User: The target is imidazole glycerol phosphate synthase subunit HisH from Oceanobacillus iheyensis.

Target sequence: MIAIIDYGAGNIKSLQFALDKLNKHSIVTTEAAEIKQADSIILPGVGAFKDAMEAIRQLQLDSVIQEEAQKGKPILGICLGMQLFYEQSLENGDWEGLGLLKGSIKRISGEVKVPHMGWNTLDIQQASPLFDSKLENPYVYFVHSYAVSSFEENTLLASSQYGQLIPAIVQKGNITGMQFHPEKSGEFGIELLKRYEEMIR

Starting nanobody: EVQLVESGGGLVQPGGSLTLSCAASGFTIELYGTAWYRQAPGKKRELVAGINSDGSTFYMDSVKGRFTISRDNAKNSVYLQMNSLRAEDTAVYYCATDYLEDDIEEDVWGQGTLVTVSS

Predicted structure:
């Protein structure tokens, strides 16, 4: 059973449909008991970092997520959810995140349109069961204005180029982040989710 | 009303060419990414090519070098020029864009246009 944490952000239906294609049962929940009983957690998200952290803290889910991650429960952060894993975001201020990963979030820089919106490629930075050593059609869908700017280099599995290096897939132990939306990235994105689910068994 | 309409499909011999058109109404197509997908009978829908809002383009390996995507902002349309067509290119072709109004997550899709490559 996969617990998808719903702290009040967006439409989670595309993610559930993608998991259904993989024959993986999911529940959308804010209940600590259901999160603790689940085999794994997905933290999705869109919108502002500050608002998401306030919502998570008001629901007292920050401690549940941190405790389950410390216990080794697999956790996947998607888009904003990945960014919430970090210690700090400079999105319209200076905000504390969940602190599961060392580093910070800053606005995308360079001479590019912001947000980074559309399809871009993944470049492998480290070997992983998530993908073969050669990627075929590695296009994934991005929609974000802020990106990881400071991070532990050994956590970076894959990156994209958009004005700067964009950490696209990160992993530290049981904690995995995807800056893009695998559920909106066609067959390549579904294959990433499939391999992720196989890896965390 | 927000709408995408595909056109330009038809029957063509191997080695032939077609131009598919994706016309948008109710929104400005330039502001979003637009992609072409195809679905052959009994197969999953697959991504073919796309053009991002910034004008950058991408192609799946199966069509790279044969297909060219372009956008005409004055006509609010995206085009797929398909050359050197093969039997395996036979499919219904769809265009889709990630139009977002009021936090709607679903992409806007057209009705599809059939391309048949056969002797």
């Amino acid at each position: 059973m996969i617990a998808i944490i719903d702290y009040g952000a967006g439409n989670i239906k595309s993610l559930q449909f993608a998991l259904d294609k993989l024959n993986k049962h999911s529940i959308v929940t804010t209940e600590a008991a259901e999160i603790k009983q689940a085999d794994s957690i997905i933290l999705p998200g869109v919108g502002a970092f500050k608002d998401a952290m306030e919502a998570i803290r008001q629901l007292q889910l920050d401690s549940v997520i941190q405790e389950e991650a410390q216990k080794g429960k697999p956790i996947l952060g998607i888009c904003l959810g990945m960014q919430l894993f970090y210690e700090q975001s400079l999105e319209n201020g200076d905000w504390e995140g969940l602190g599961l990963l060392k580093g910070s979030i800053k606005r995308i820089s360079g001479e590019v349109k912001v947000p980074h919106m559309g399809w871009n490629t993944l470049d492998i930075q480290q070997a992983s069961p998530l993908f073969d050593s050669k990627l075929e059609n590695p296009y994934v869908y991005f929609v974000h204005s802020y990106a990881v700017s400071s991070f532990e280099e050994n956590t970076l599995l894959a990156s994209s180029q958009y004005g700067q290096l964009i950490p696209a897939i990160v992993q530290k132990g049981n904690i995995t982040g995807m800056q893009f939306h695998p559920e909106k990235s066609g067959e390549f994105g579904i294959e990433l989710l499939k391999r992720y689910e196989e890896m965390i068994r | 009303e927000v709408q995408l309409v595909e056109s330009g499909g038809g029957l063509v011999q191997p080695g032939g060419s077609l131009t598919l058109s994706c016309a948008a109404s109710g929104f400005t197509i330039e502001l979003y990414g637009t992609a072409w997908y195809r679905q052959a009978p009994g197969k999953k829908r697959e991504l073919v090519a796309g053009i991002n809002s910034d004008g950058s383009t991408f192609y799946m390996d199966s069509v790279k070098g044969r297909f060219t995507i372009s956008r005409d902002n004055a006509k609010n349309s995206v085009y797929l020029q398909m050359n050197s067509l093969r039997a395996e290119d036979t499919a219904v072709y769809y265009c889709a864009t990630d139009y977002l109004e009021d936090d709607i997550e679903e992409d806007v899709w057209g009705q599809g246009t059939l391309v048949t490559v056969s002797s």

Advisor: Every structure and every judgment of binding here comes from a computed prediction, not a measurement.

User: Numbering each chain sequentially, what happens on changing binder Asp54 to Ser?

Advisor: This variant is expected to be a much weaker binder. Asp54, in CDR2, only grazes target Lys113 and Tyr162, yet with Ser the nanobody cannot be placed reliably. Its negative charge may matter near the lysine, though such faint contacts hardly explain so large a drop.

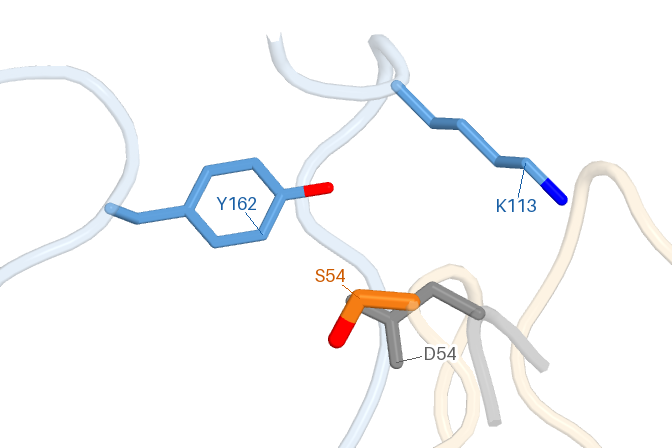
Binder Asp54 to Ser, with the old side chain gray, the new one orange, and target Lys113 and Tyr162 blue. Here and below, any dashes link polar atoms that lie close in one sampled model; only those that persist from model to model count as bonds in the text.

User: What about Gly33 to Leu?

Advisor: A much weaker binder is expected. Gly33, in CDR1, has no consistent contact with the target, and the variant has no dependable binding arrangement. There may be too little room for leucine.

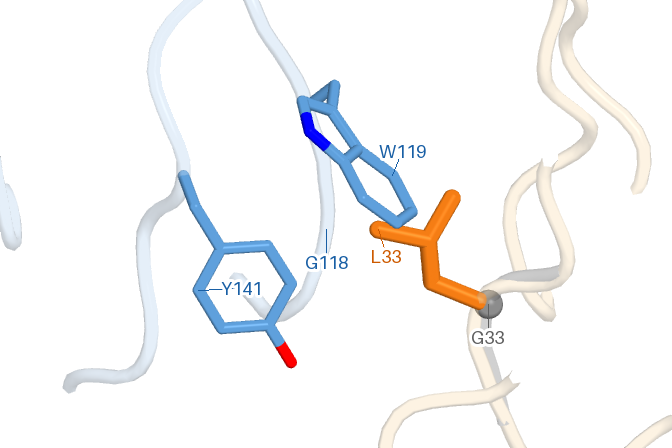
Gly33 to Leu, laid onto the earlier design's pose, with target Gly118, Trp119 and Tyr141.

User: And Asn52 to Gln?

Advisor: It is expected to be a weaker binder. Asn52, in CDR2, rests against target Gly118 and hydrogen-bonds to the backbone of Trp119. Gln keeps the amide but leaves the pose uncertain, perhaps because its extra carbon carries that group too far.

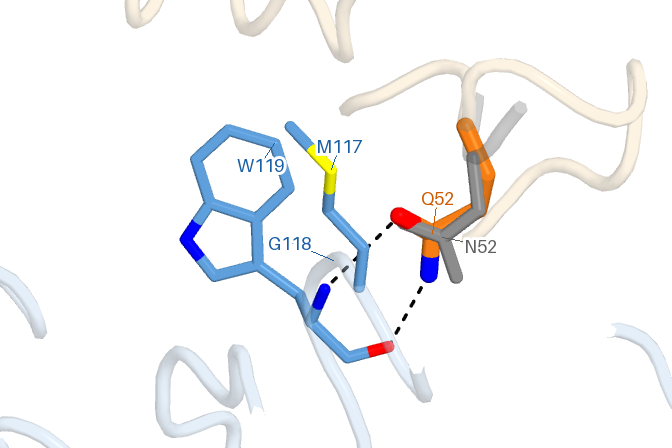
Asn52 to Gln, with target Met117, Gly118 and Trp119.

User: How does Asn52 to Phe fare?

Advisor: The prediction is a much weaker binder, with no reliable placement. The ring cannot replace the hydrogen bond to target Trp119 and probably crowds the backbone there.

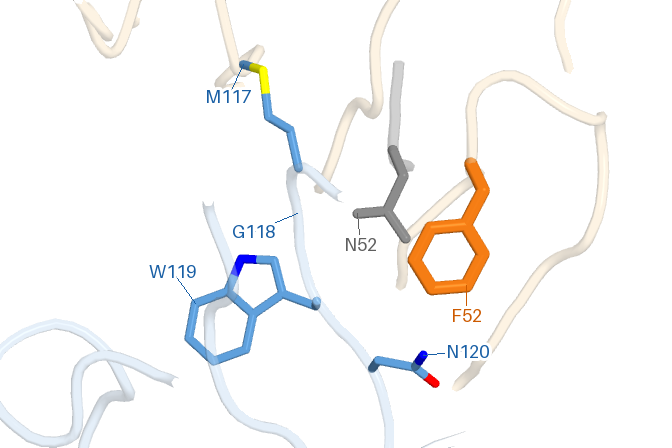
Asn52 to Phe, with target Met117, Gly118, Trp119 and Asn120.

User: What does Glu105 to Gln do?

Advisor: Predicted binding is about the same, so the start remains the best design so far. Glu105, in CDR3, forms a salt bridge with target Lys184. Gln loses that pairing but still lies against the lysine, and its backbone hydrogen-bonds to target Asn11, which may compensate.

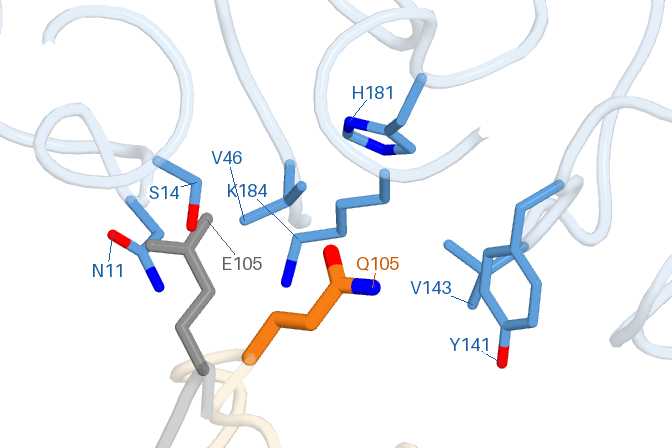
Glu105 to Gln, with target residues including Asn11, Val143 and Lys184.

User: And Glu105 to Tyr?

Advisor: It is expected to bind about as well, and Glu stays. The ring contacts target Val143 and Lys184, but the salt bridge goes, and binder Glu46 comes near the similarly charged target Glu187. These effects may cancel.

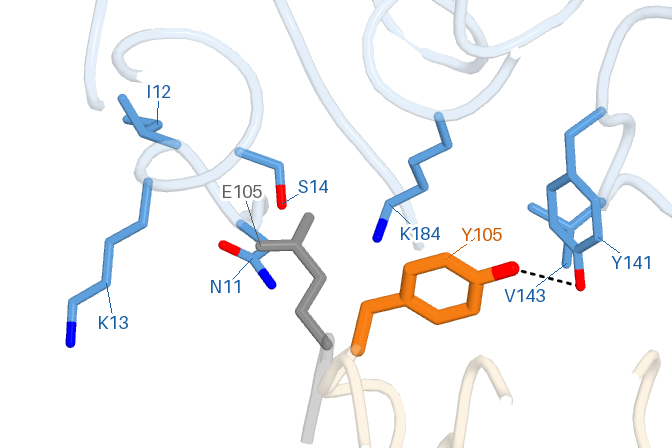
Glu105 to Tyr, with target residues including Tyr141, Val143 and Lys184.

User: What about Asn52 to Met together with Asp98 to Pro?

Advisor: The pair is expected to give a weaker binder. Neither new side chain can make the old hydrogen bonds, from Asn52 to target Trp119 and from Asp98, in CDR3, to target Tyr141. No trustworthy pose emerges, and the two effects cannot be separated.

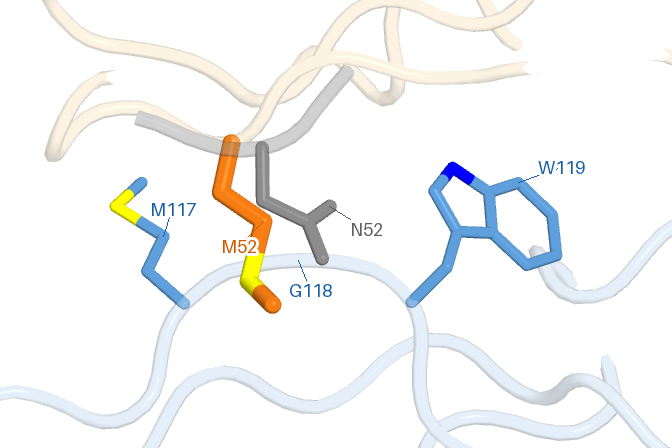
Asn52 to Met, with target Met117, Gly118 and Trp119.

User: And Ser53 to Asn with Asp98 to Ile?

Advisor: This is expected to be a stronger binder and becomes the best design so far. Ser53, in CDR2, only brushes target Lys113 and Met117, whereas Asn settles against Met117 and hydrogen-bonds through its backbone to Lys113. Ile98 gives up the hydrogen bond to target Tyr141 but lies against both that ring and Lys184, while binder Leu100 gains contact with target Val143. Better nonpolar packing may be the reason, but neither change can be credited alone.

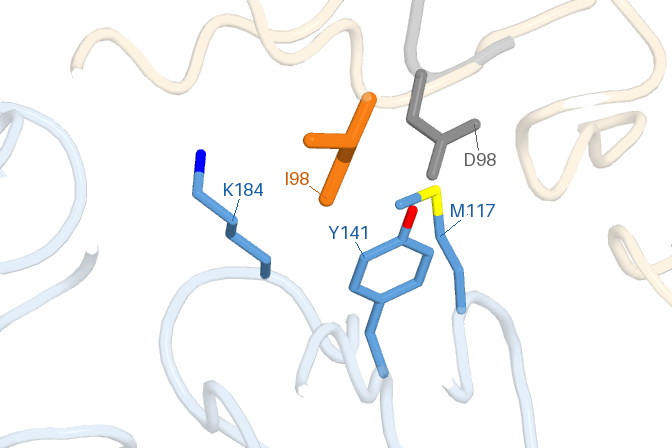
Asp98 to Ile, with target Met117, Tyr141 and Lys184.

User: From that design, what does Asn52 to Ile do?

Advisor: It is expected to make a much weaker binder. Asn52 here contacts target Gly118 and Trp119 and still bonds to the latter's backbone. Branched, nonpolar Ile cannot supply that bond, which may be why its placement is unresolved.

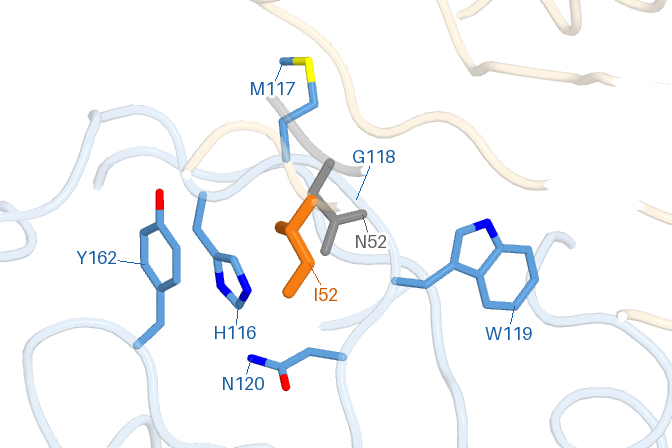
Asn52 to Ile, with target residues including Gly118, Trp119 and Tyr162.

User: How about Leu31 to Tyr?

Advisor: Expected binding is essentially unchanged, so Leu stays. Either side chain at this CDR1 position only skims target Met117. A salt bridge between binder Lys44 and target Glu187 disappears without evident cost.

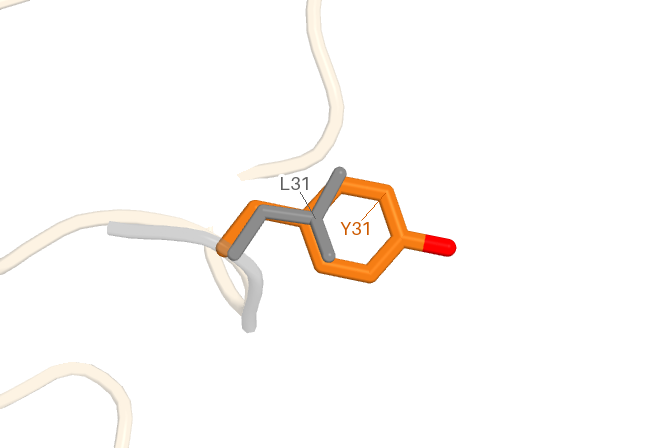
Leu31 to Tyr, with no target residue close enough to draw.

User: What of Glu30 to Ala with Asp54 to Ile?

Advisor: A much weaker binder is predicted, with no settled pose. Glu30, in CDR1, and Asp54 both lightly touch target Lys113, and Asp54 also grazes Tyr162. Removing negative charge near the lysine could hurt, consistent with the Ser54 variant, but the share due to Glu30 is unknown.

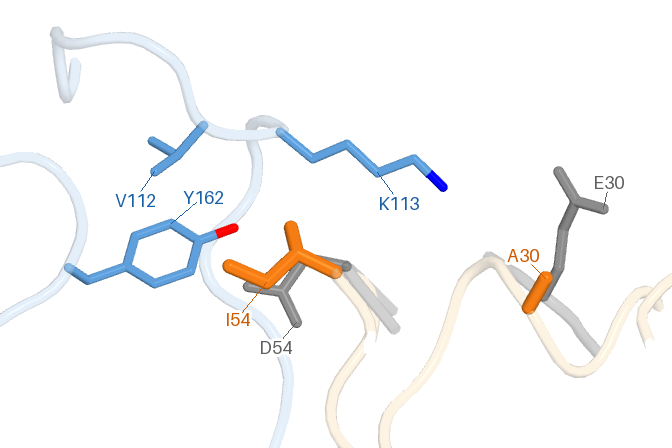
Asp54 to Ile and Glu30 to Ala, with target Val112, Lys113 and Tyr162.

User: And Asn52 to Lys?

Advisor: This variant is expected to be a much weaker binder, and its position on the target is uncertain. A long, charged side chain probably cannot reproduce the close fit of Asn against target Gly118 and Trp119.

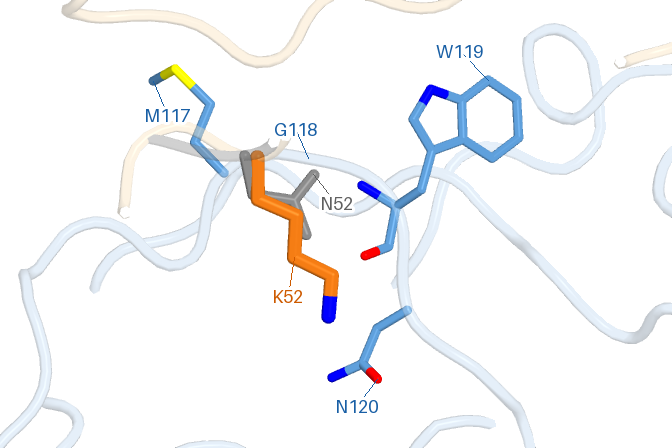
Asn52 to Lys, with target Met117, Gly118, Trp119 and Asn120.

User: What happens with Glu105 to Leu?

Advisor: It is expected to be a much stronger binder, and Leu105 joins Asn53 and Ile98 in the best design so far. Before the change, Glu105 touches target Lys184 but no longer forms a salt bridge. Leu instead nestles among target Asn11, Val46, Val143 and His181, with its backbone hydrogen-bonded to Asn11.

Binder Asp103 also gains contact with target Val46, while Asn53 loses its bond to target Lys113 and Leu100 leaves target Val143. Covering the valines with an aliphatic side chain plausibly outweighs those losses.

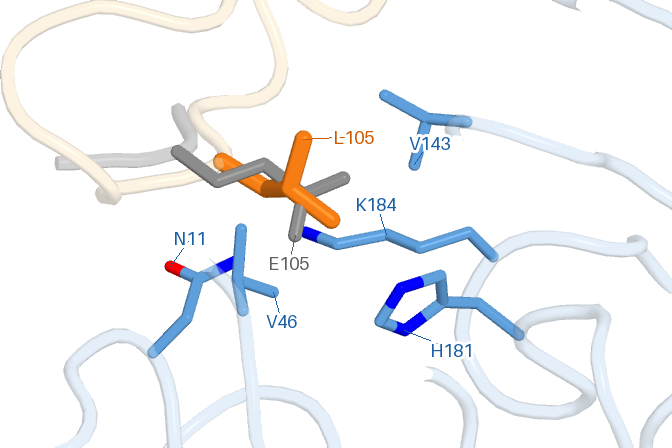
Glu105 to Leu, with target Asn11, Val46, Val143, His181 and Lys184.

User: With Leu105 in place, what does Asn52 to Ile do?

Advisor: Again a much weaker binder is expected. This time Ile has a modelled position, against target Gly118, Trp119 and Tyr162, but the hydrogen bond to the Trp119 backbone is gone. Binder Glu30 gains a salt bridge with target Lys113 and Asp54 meets target Tyr162, while binder Arg71 brings its positive charge near Lys113. The added contacts apparently cannot offset the lost bond and possible repulsion.

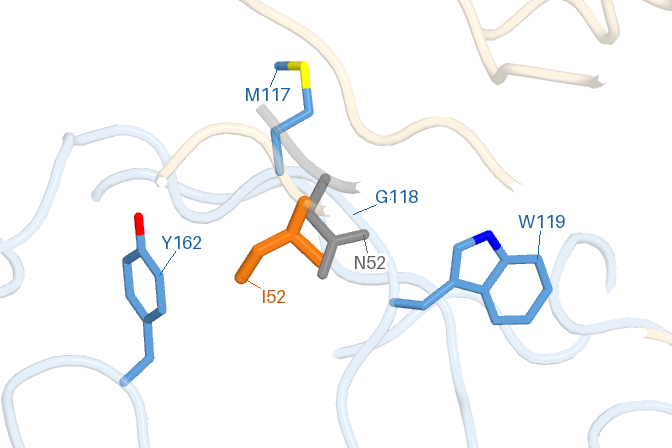
Asn52 to Ile, with target Met117, Gly118, Trp119 and Tyr162.

User: How does Gly33 to Ala fare?

Advisor: The prediction is a stronger binder, so Ala33 is carried forward. Gly here lightly touches target Met117, Gly118 and Tyr141. Ala also brushes Trp119, while binder Ala35 loses its contact with that residue. These faint contacts do not clearly explain the gain, but a methyl group may fill a gap too small for leucine, or steady the backbone.

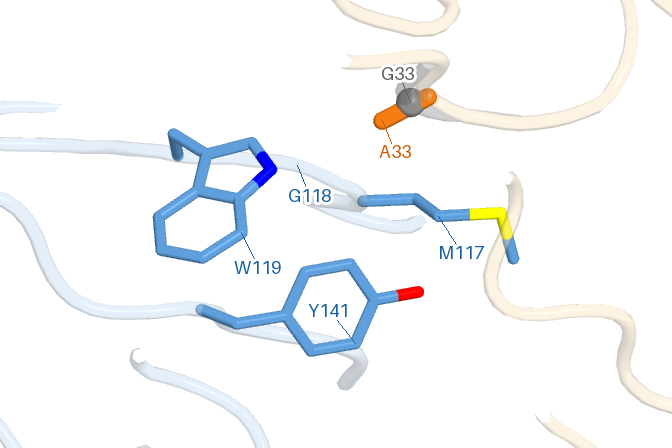
Gly33 to Ala, with target Met117, Gly118, Trp119 and Tyr141.

User: What about Tyr32 to Glu with Asn52 to Ser?

Advisor: Together they are expected to make a weaker binder. Ser preserves the contact with target Gly118 and the bond to Trp119, but in CDR1, Glu32 scarcely reaches target Met117, on which Tyr rests. Binder Ala35, Leu100 and Leu105 gain contacts with target Trp119, Val46 and Tyr141 respectively, and binder Asp103 leaves Val46. Losing the ring is a plausible cause, though Ser may contribute.

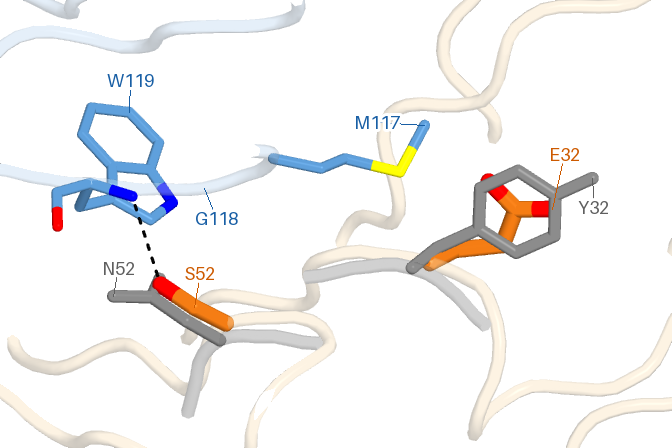
Asn52 to Ser and Tyr32 to Glu, with target Met117, Gly118 and Trp119.

User: And Asp103 to Asn?

Advisor: It is expected to bind about equally well, so Asp stays. Both side chains at this CDR3 position lie against target Val46 and Gly47, and Asn103 adds a hydrogen bond from its backbone to target Asn11. The charge seems to matter little.

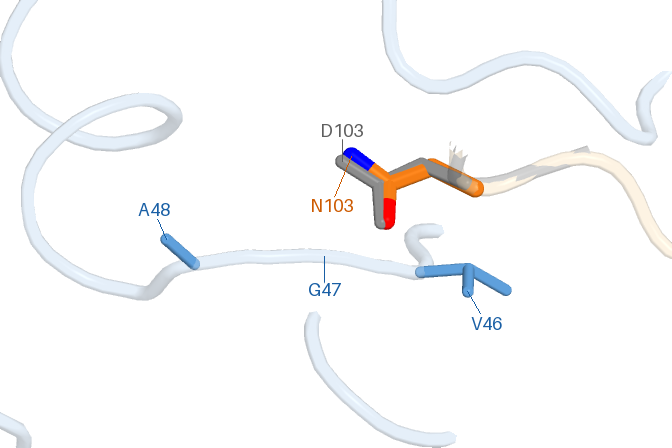
Asp103 to Asn, with target Val46, Gly47 and Ala48.

User: Which design is best overall, and what does this target want from a binder?

Advisor: The best combines Gly33 to Ala, Ser53 to Asn, Asp98 to Ile and Glu105 to Leu. It is expected to be a much stronger binder than the start, and its interface is predicted with confidence.

Final sequence: EVQLVESGGGLVQPGGSLTLSCAASGFTIELYATAWYRQAPGKKRELVAGINNDGSTFYMDSVKGRFTISRDNAKNSVYLQMNSLRAEDTAVYYCATIYLEDDILEDVWGQGTLVTVSS

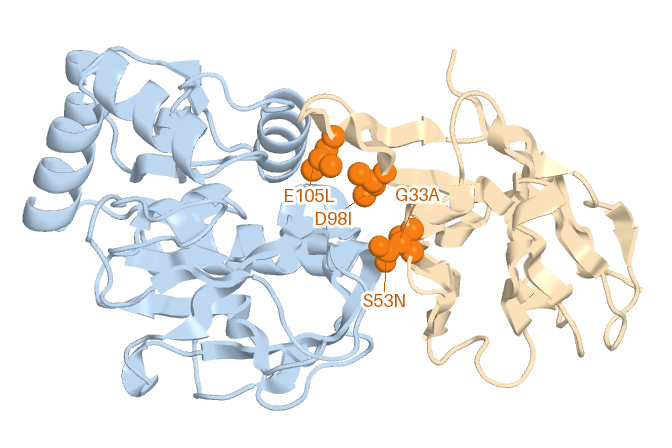
The whole final complex, with the target pale blue, the binder pale orange and side chains that differ from the start as orange spheres.

The predictions favor aliphatic Leu at binder position 105, against target Val46, Val143 and His181, and compact, polar Asn at 52, bonded to the target's Trp119 backbone. They prefer small Ala at 33 and acidic Asp at 54, beside target Lys113. Asn53 and Ile98 are favored as a pair: in the final model, Asn53 bonds to the backbone of target Pro115 and Met117, and Ile98 lies against target Tyr141 and Lys184.

Other modelled contacts are not tested individually. Binder Tyr32 covers target Met117, and binder Asp107 forms a salt bridge with target Lys184. Framework residues Leu47, Phe58, Met60 and Asp61 meet the target surface formed by Trp119, Asn137 and Tyr139.

The predictions argue against long, bulky or nonpolar side chains at 52, a residue as large as Leu at 33, and removing the acid at 54, even though its starting contacts look slight.